# Nanobody variants against a Sulfurovum DUF4911 protein

A lone methionine sits on a helix in the site this nanobody is modelled to cover, among leucines, isoleucines, threonines and several positively charged side chains. The target is a DUF4911 domain-containing protein from Sulfurovum. All structures and binding effects described here are computed, and none has been measured.

Target sequence: MPLLKEGNTDYLVIEYKGEEYQRFIALMKHLFQTTGIAAYSIYQGRDKERIQVFIQVDRMPLSEAQKRLSMITEKLKSRLPKRWKTLPSTSLPEAYNIVTLPYQKL

Starting nanobody: QVQLQESGGGLVQAGGSLRLSCAASGYTDDIVARGWYRQAPGKEREFVAAIIFFGIINYADSVKGRFTISRDNAKNTVYLQMNSLKPEDTAVYYCAAIALVGDGLLTYWGQGTQVTVSS

Folding the sequences together gives this model.
């Protein structure tokens, strides 16, 4: 699923893969619940340790989206140091800023 | 280990404006959200506005379009600009910081600042 339309995105996507996936789910849910944010979705892959978080945002350019996503990964990587992937990314061409289709909504 | 200090409350006539400030000190690196909550006499504390550390903002429906949350990261301060104030907005306003602690989240609270809106 492509995220960029004319260099802009309506979503920030965080993918986590690791044995601490239940802790990641709990942290993200707690944060969104306590701040009243409802425009998000959390999905679990066929690999139970692979979690996708979609956050719906006001449309923004790729450069702004990546800035915000890097803030997320910098904050979390010391606590959950396993594999992180965020989309969209300036390190990918626009056509390659695509999200793996969600498997199971949590 | 986060200390929060509110300021800017007071008495204002309906239709007026106030700007609240909340300065944070201590171990702020683990803060993942800042917010404002309020409590009127005889009522439970209710959510007003929040900003997540990567810039997503949420408002309670009762304040959308009238209140604006913002932040100054250099000063570790968040603000609540309150416009078109109504008597129903009268409450003690608390700032909050939500932080990563251990394997979970902990909310730190300020002492509160009184906002009184006269009709």
């Amino acid at each position: 699923m492509p995220l960029l339309k004319e260099g802009n995105t309506d979503y920030l996507v965080i993918e986590y893969k690791g044995e601490e996936y239940q802790r990641f789910i709990a942290l993200m849910k707690h944060l969104f619940q306590t701040t009243g944010i409802a425009a998000y979705s959390i999905y679990q892959g066929r690999d139970k340790e692979r979690i996708q978080v979609f956050i719906q945002v006001d449309r923004m350019p790729l450069s702004e989206a990546q800035k915000r996503l890097s803030m997320i990964t910098e904050k979390l990587k010391s606590r959950l140091p396993k594999r992180w992937k965020t989309l969209p990314s300036t390190s990918l061409p626009e056509a390659y800023n695509i999200v793996t289709l969600p498997y199971q909504k949590l | 280990q986060v200390q929060l200090q509110e300021s800017g409350g007071g008495l204002v006539q309906a239709g007026g404006s106030l700007r609240l400030s909340c300065a944070a000190s201590g171990y702020t690196d683990d803060i993942v959200a800042r917010g404002w909550y309020r409590q009127a006499p005889g009522k439970e504390r209710e959510f007003v506005a929040a900003i997540i550390f990567f810039g997503i903002i949420n408002y309670a429906d009762s304040v959308k379009g009238r209140f604006t949350i913002s932040r100054d990261n250099a000063k570790n301060t968040v603000y609540l600009q309150m416009n078109s104030l109504k008597p129903e907005d009268t409450a003690v306003y608390y700032c909050a910081a939500i932080a990563l602690v251990g394997d979970g989240l902990l909310t730190y609270w300020g002492q509160g600042t009184q906002v009184t809106v006269s009709s």

Residues are numbered sequentially along each chain, without an antibody numbering scheme. Each variant carries one edit to the nanobody and is compared with the parent sequence, meaning the best design up to that point.

## Variant 1: p.Asn58Tyr

Is p.Asn58Tyr beneficial, detrimental or neutral?

Result: Strongly detrimental, as predicted binding goes. In CDR2, Asn58 hydrogen-bonds to the backbone of target Thr35 and Gly36 and rests against Ile37. The tyrosine variant has no reliable pose, so its contacts are unknown. Its ring may be too large to sit so close to the target's backbone.

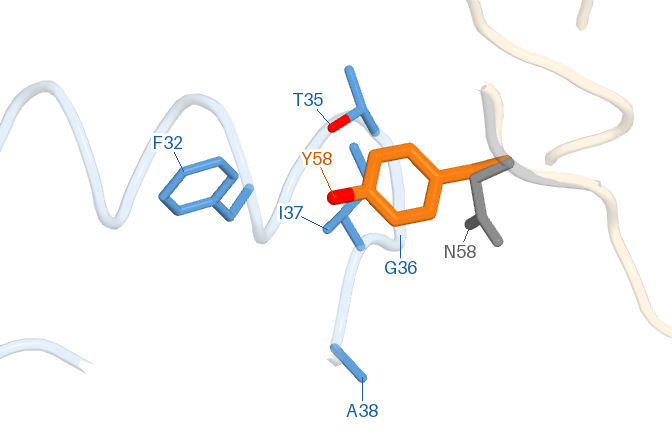
The p.Asn58Tyr variant is laid onto the parent's pose, with the old side chain gray, the new one orange and target residues, including Thr35, Gly36 and Ile37, blue. Only one of the repeated predictions is pictured each time, with dashes for its possible hydrogen bonds; the text goes by what most predictions agree on, which may be fewer bonds.

## Variant 2: p.Ile52Val

Should p.Ile52Val be avoided?

Result: Yes, predicted binding drops. Ile52 in CDR2 lies against a largely nonpolar patch of target Leu31, Phe32, Thr35 and Ile37. The variant cannot be placed with confidence, but valine is one carbon smaller and may underfill this space.

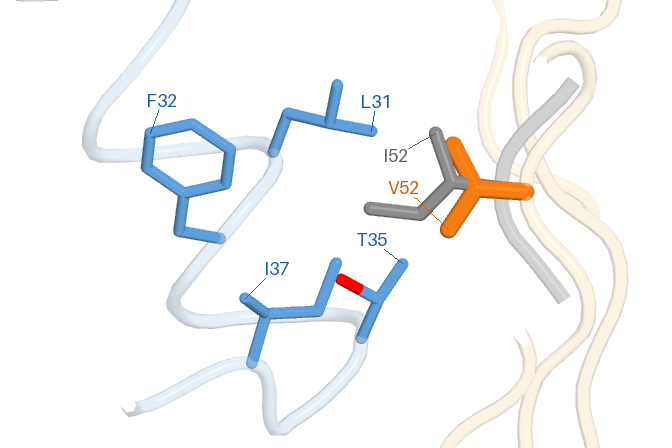
The p.Ile52Val edit is shown beside target Leu31, Phe32, Thr35 and Ile37.

## Variant 3: p.Phe53Trp

Does p.Phe53Trp give a stronger binder, a weaker binder or no change?

Result: A much stronger predicted binder. Phe53 in CDR2 contacts the helical target residues Met71, Ile72 and Lys75. Tryptophan keeps all three and adds a hydrogen bond to the Met71 backbone. Its broader ring and its NH donor, which phenylalanine lacks, plausibly explain the gain. The edit is carried forward.

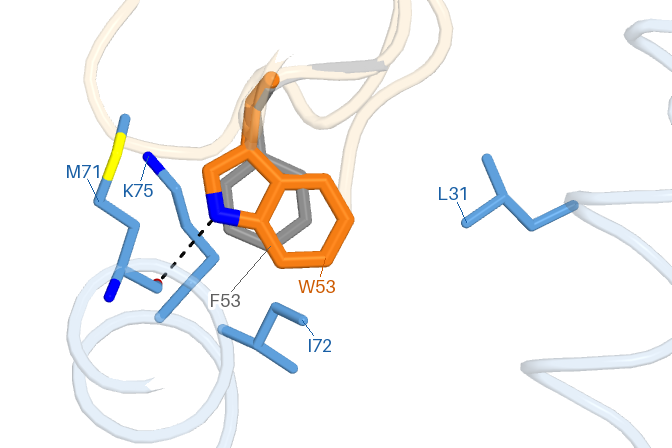
The p.Phe53Trp edit is shown with target Met71, Ile72 and Lys75.

## Variant 4: p.Leu105Asn

Which label fits p.Leu105Asn: beneficial, detrimental or neutral?

Result: Detrimental to modelled binding. Leu105 in CDR3 covers target Leu27, His30 and Leu31, whereas asparagine meets only Thr34. Elsewhere, binder Trp53 gains target Leu31, but binder Ile52 and Phe54 lose target Phe32 and Arg68, respectively. A polar amide is probably a poor cover for this leucine-rich surface.

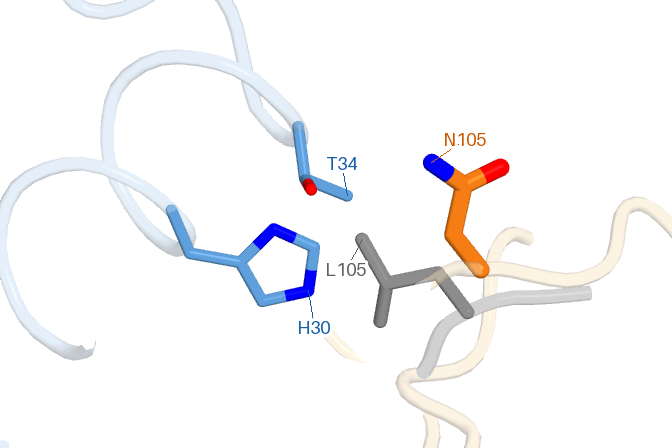
For p.Leu105Asn, the parent is laid onto the new pose beside target His30 and Thr34.

## Variant 5: p.Trp53Asn

Is p.Trp53Asn an edit to avoid?

Result: Yes, predicted binding falls sharply. No dependable pose emerges. Asparagine can donate a hydrogen bond, but it is probably too small to span target Met71, Ile72 and Lys75 as tryptophan does.

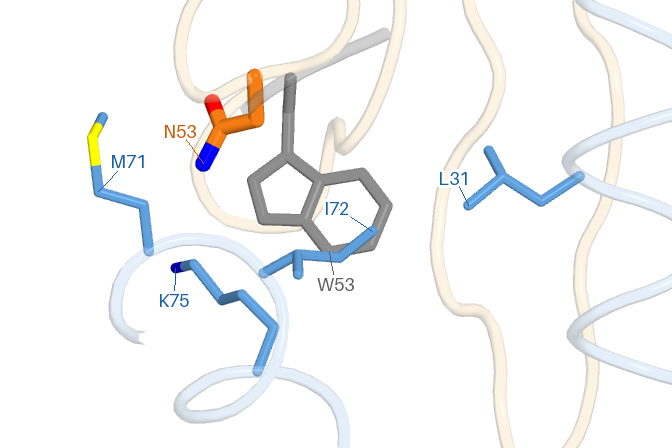
Target Met71, Ile72 and Lys75 are drawn around p.Trp53Asn.

## Variant 6: p.Phe54Leu

Where does p.Phe54Leu belong: stronger binder, weaker binder or no change?

Result: A far weaker binder in the prediction. Phe54 in CDR2 bridges the target's strand residues Leu12 and Ile55 and helix residues Arg68 and Ile72, with a backbone hydrogen bond to Arg68. The variant's pose is uncertain. Since leucine is also hydrophobic, the ring's reach and flat shape may be what matter.

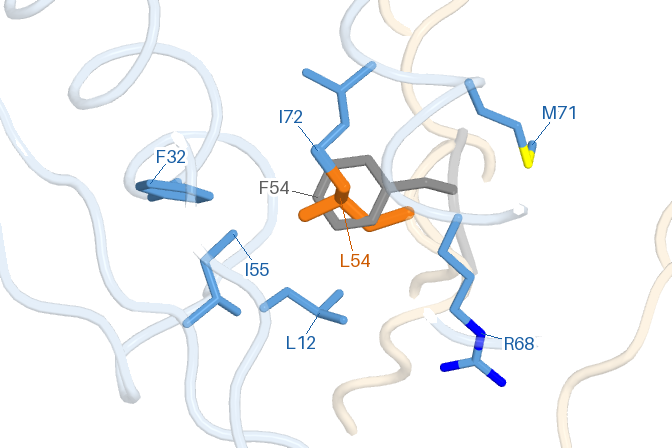
The p.Phe54Leu edit appears among target Leu12, Ile55, Arg68 and Ile72.

## Variant 7: p.Ile56Leu

Would you call p.Ile56Leu beneficial, detrimental or neutral?

Result: Beneficial to predicted binding. Ile56 in CDR2 touches target Ile37 and Val57. Leucine keeps only Ile37, and binder Phe54 stops packing against target Arg68, so the contacts do not explain the gain. The edit joins p.Phe53Trp in the parent sequence.

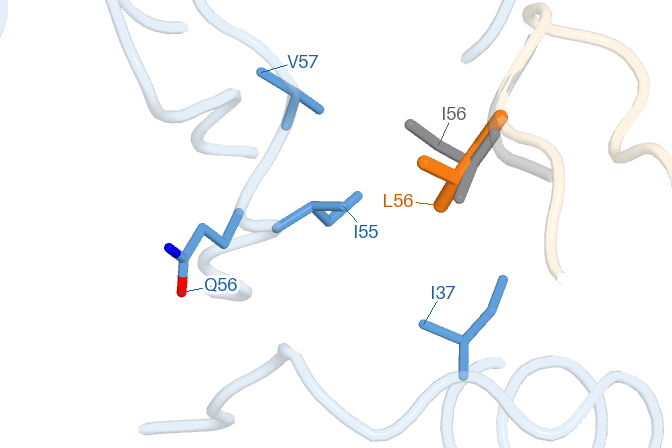
The p.Ile56Leu edit is shown near target Ile37 and Val57.

## Variant 8: p.Val101Gly

Should p.Val101Gly be avoided?

Result: Not necessarily; it is predicted to be neutral. Val101 in CDR3 only grazes target Arg79, and glycine makes a backbone hydrogen bond to it. Binder Gly102 gains another to target Arg23, while binder Leu100 and Asp103 lose packing against target Leu27 and Arg23, respectively. These shifts may cancel out. The parent sequence keeps valine.

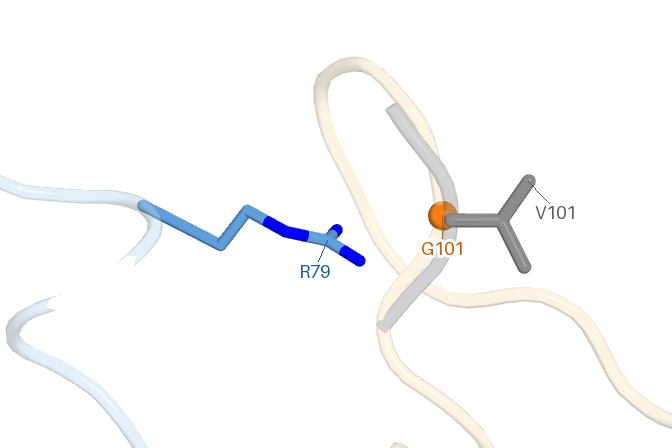
Target Arg79 is drawn beside p.Val101Gly.

## Variant 9: p.Trp53Glu

Does p.Trp53Glu make the binder stronger, weaker or no different?

Result: Much weaker, by computation. Glutamate still touches target Met71 and Lys75 and forms a salt bridge with the lysine, but loses Ile72 and the hydrogen bond to Met71. Among other shifts, binder Asp103 loses its salt bridge to target Arg23. A new charge pair apparently cannot replace the large ring.

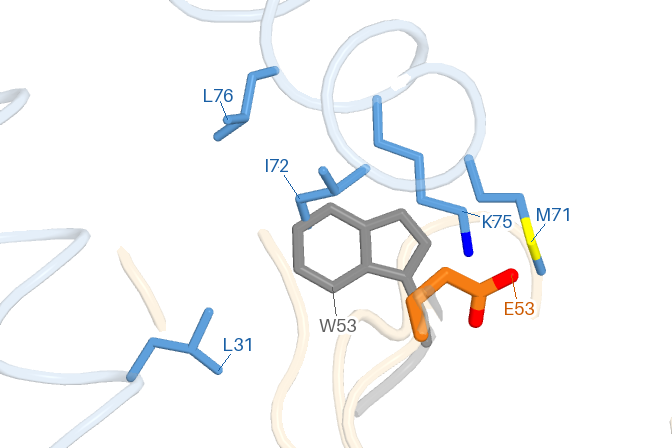
The p.Trp53Glu edit is shown with target Met71, Ile72 and Lys75.

## Variant 10: p.Asp103Ser

Is p.Asp103Ser beneficial, detrimental or neutral?

Result: Neutral in the prediction. Asp103 in CDR3 leans on target Arg23 and forms a salt bridge with it. Serine keeps the contact and substitutes a hydrogen bond, suggesting that the charge is dispensable. The edit is not retained.

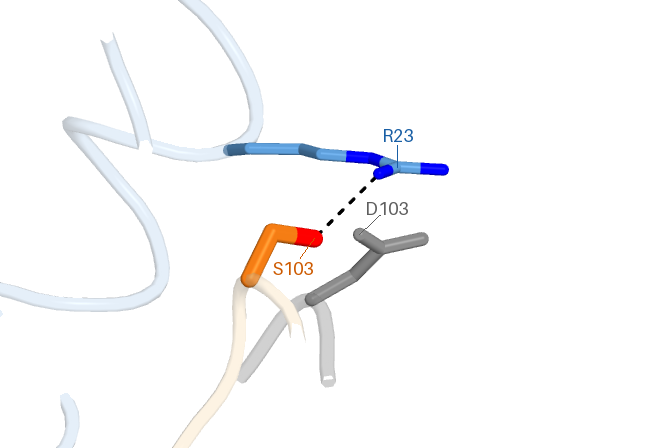
The p.Asp103Ser edit appears next to target Arg23.

## Variant 11: p.Ile31Trp

Should a designer steer clear of p.Ile31Trp?

Result: Yes, expected binding drops steeply. Binder Ile31 in CDR1 scarcely reaches target Lys75. The variant gains a backbone hydrogen bond there, and binder Asp30 and Val32 add contacts. However, binder Asp29 loses its bond to target Lys75, and framework residues Tyr37 and Phe47 let go of target Thr34 and Thr35. The added bulk may shift how the nanobody sits.

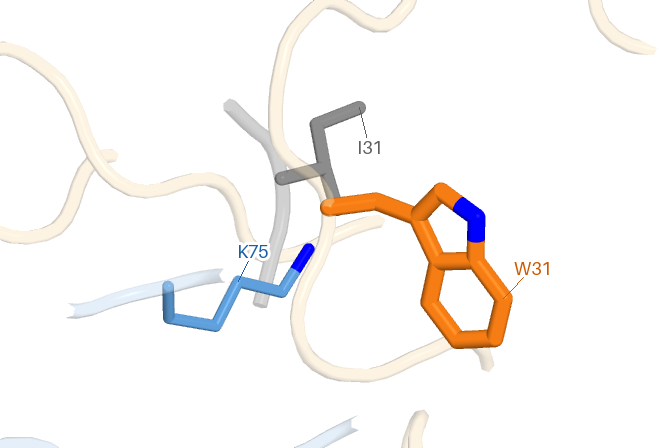
Target Lys75 is drawn beside p.Ile31Trp.

## Variant 12: p.Trp53Gln

Which bin takes p.Trp53Gln: stronger binder, weaker binder or no change?

Result: A far weaker modelled binder. Glutamine merely brushes target Met71 and Lys75, without tryptophan's hydrogen bond or Ile72 contact, and binder Leu100 loses target Leu27. A flexible polar chain seems unable to stand in for the ring, even when uncharged.

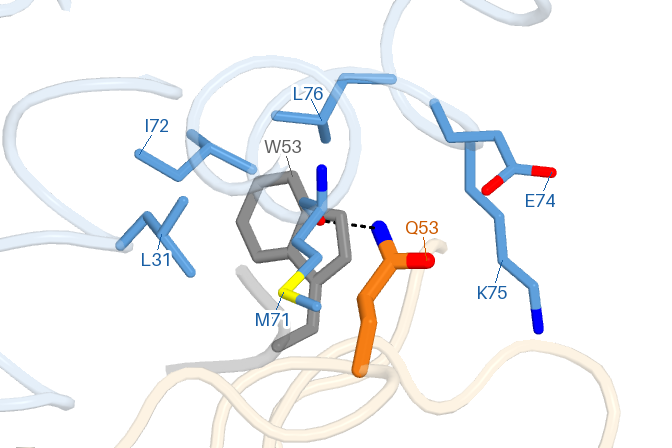
The p.Trp53Gln edit is shown near target Met71, Ile72 and Lys75.

## Variant 13: p.Leu100Ile

Which describes p.Leu100Ile: beneficial, detrimental or neutral?

Result: Neutral for computed binding. Leu100 in CDR3 contacts target Leu27, Lys75 and Arg79, while isoleucine keeps only Arg79. Binder Asp103 also loses packing against target Arg23. New backbone hydrogen bonds, from binder Ile31 to target Lys75 and binder Gly102 to target Arg23, may compensate. Leucine stays.

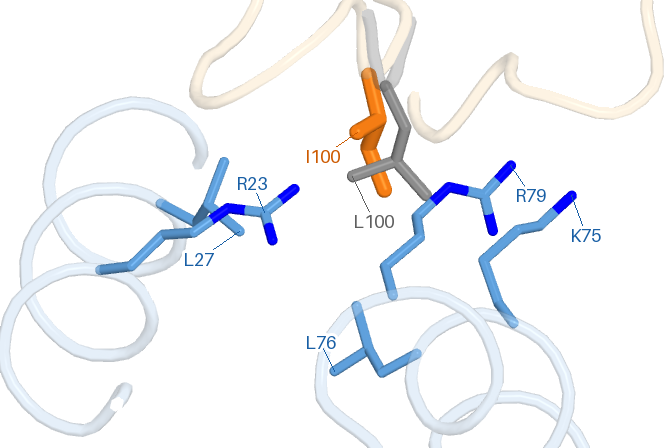
The p.Leu100Ile edit appears with target Leu27, Lys75 and Arg79.

## Variant 14: p.Ile52Leu

Should p.Ile52Leu be avoided?

Result: No, it boosts predicted binding. Leucine touches target Leu31, Thr35 and Ile37, just as isoleucine does in the parent sequence. Binder Phe47 gains target Gly36, and binder Phe54 regains target Arg68. Moving the side chain's branch point may let these neighbours settle closer. The edit is carried forward.

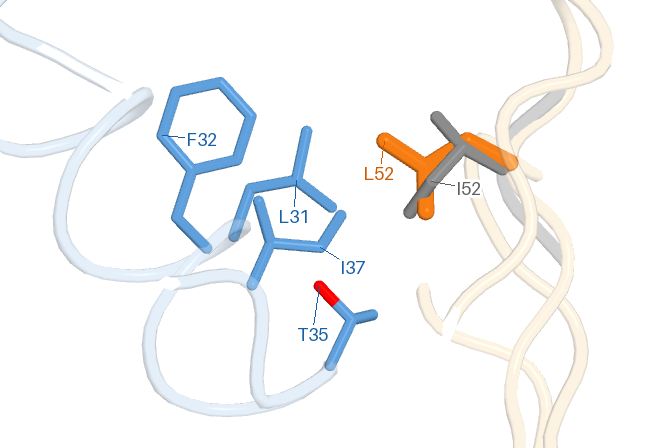
Target Leu31, Thr35 and Ile37 are drawn around p.Ile52Leu.

## Variant 15: p.Ile98Tyr

Does p.Ile98Tyr give a stronger binder, a weaker binder or no change?

Result: A weaker predicted binder. Ile98 in CDR3 makes only glancing contact with target Leu31, Thr34 and Thr35, whereas tyrosine presses against both threonines. Binder Leu52 gains target Phe32, but binder Phe47 and Leu100 lose target Gly36 and Lys75, respectively. The larger ring may make its contacts at the expense of others.

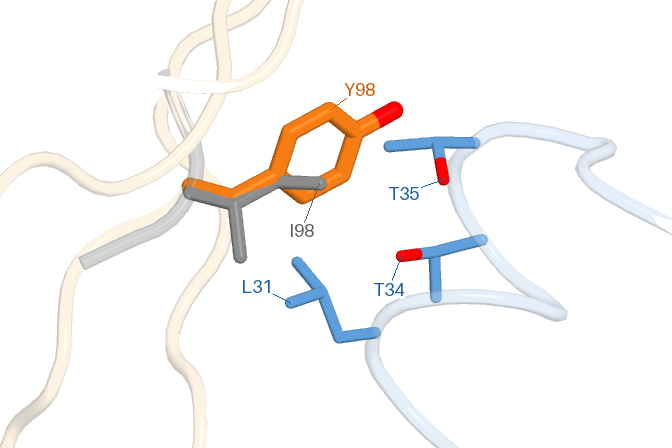
The p.Ile98Tyr edit is shown with target Leu31, Thr34 and Thr35.

## Variant 16: p.Asp103Ser

With Leu52 now in the parent sequence, is p.Asp103Ser beneficial, detrimental or neutral?

Result: Again predicted to be neutral. This time serine gives up the salt bridge without gaining a hydrogen bond, and only skims target Arg23 and Leu27. The charge pair therefore seems to contribute little. The parent sequence is unchanged.

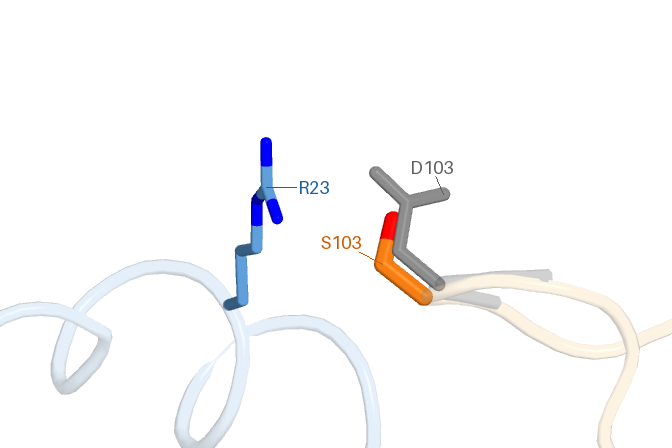
Target Arg23 is drawn beside p.Asp103Ser.

## Variant 17: p.Trp53Gly

Is p.Trp53Gly an edit to avoid?

Result: Yes, modelled binding falls a long way. With no side chain, the position keeps only a faint contact with target Met71. Binder Phe54 and Leu100 also lose target Leu12 and Leu27, respectively, suggesting that tryptophan helps seat the surrounding interface.

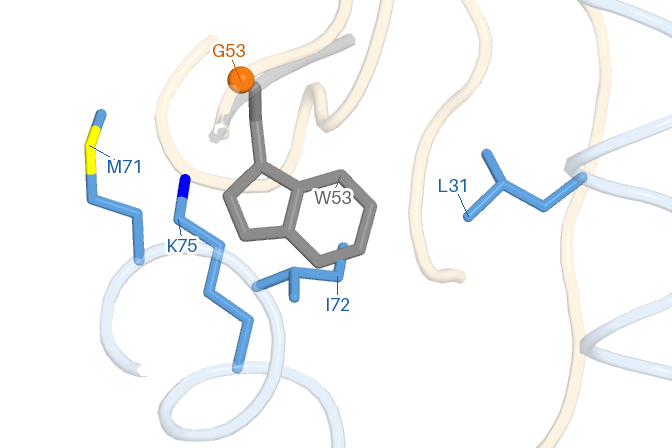
The p.Trp53Gly edit appears beside target Met71, Ile72 and Lys75.

## Variant 18: p.Leu56Glu

Where does p.Leu56Glu belong: stronger binder, weaker binder or no change?

Result: A much weaker binder, by prediction. Glutamate trades leucine's contact with target Ile37 for a salt bridge to target Arg68, and binder Asn58 gains packing against target Gly36. These gains probably cannot repay the lost hydrophobic contact and the cost of drawing a charge out of water.

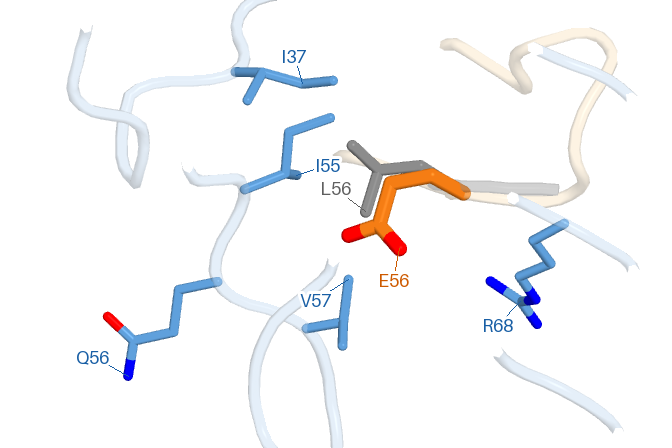
The p.Leu56Glu edit is shown with target Ile37, Val57 and Arg68.

## Variant 19: p.Asn58Thr

Is p.Asn58Thr beneficial, detrimental or neutral?

Result: Neutral for predicted binding. Threonine keeps the hydrogen bond to the backbone of target Thr35 and the contact with Ile37, and rests against Gly36 instead of bonding to it. A small polar residue seems to fit where tyrosine does not. Asparagine stays.

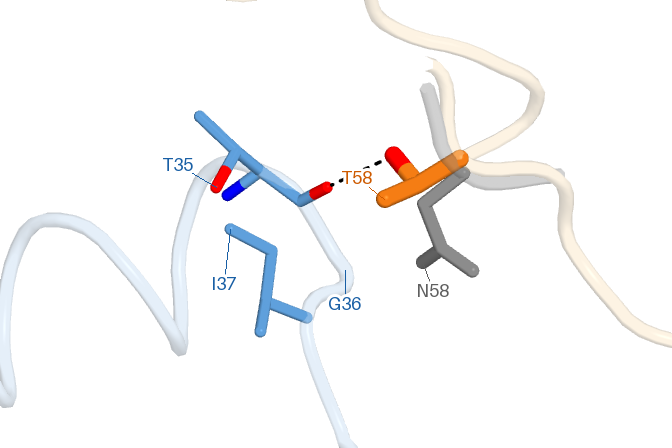
Target Thr35, Gly36 and Ile37 are drawn around p.Asn58Thr.

## The design with p.Ile52Leu+p.Phe53Trp+p.Ile56Leu

The best design overall carries three CDR2 edits, p.Ile52Leu+p.Phe53Trp+p.Ile56Leu. It is predicted to bind far better than the start, and its interface is modelled with confidence.

Final nanobody: QVQLQESGGGLVQAGGSLRLSCAASGYTDDIVARGWYRQAPGKEREFVAAILWFGLINYADSVKGRFTISRDNAKNTVYLQMNSLKPEDTAVYYCAAIALVGDGLLTYWGQGTQVTVSS

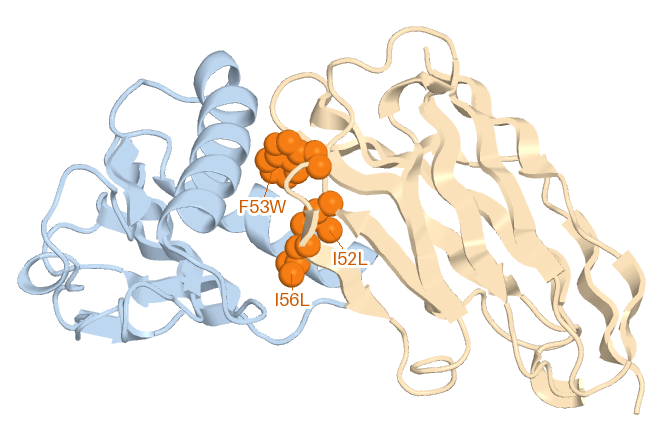
The whole final complex shows the target in pale blue and the binder in pale orange, with the side chains from p.Ile52Leu+p.Phe53Trp+p.Ile56Leu as orange spheres.

## What this target wants from a binder

The predictions favor a hydrophobic CDR2 built around two aromatic residues. Binder Trp53 covers target Met71, Ile72 and Lys75 while hydrogen-bonding to the backbone, and binder Phe54 reaches from that helix to target Leu12. Leucine is preferred over isoleucine at binder positions 52 and 56, both beside target Ile37. Binder position 58 suits a small hydrogen-bonding side chain, either asparagine or threonine.

In CDR3, the predictions favor keeping Leu105 against target His30 and Leu31. Binder positions 100, 101 and 103, near the target's arginines, tolerate the edits tried without improving.

The predictions argue against small or polar replacements for binder Trp53, smaller side chains at 52 and 54, asparagine at 105, and bulky aromatics at 31, 58 and 98. They also disfavor trading hydrophobic contact for charge: glutamate at 53 or 56 finds a salt bridge, yet both variants are expected to bind far more weakly.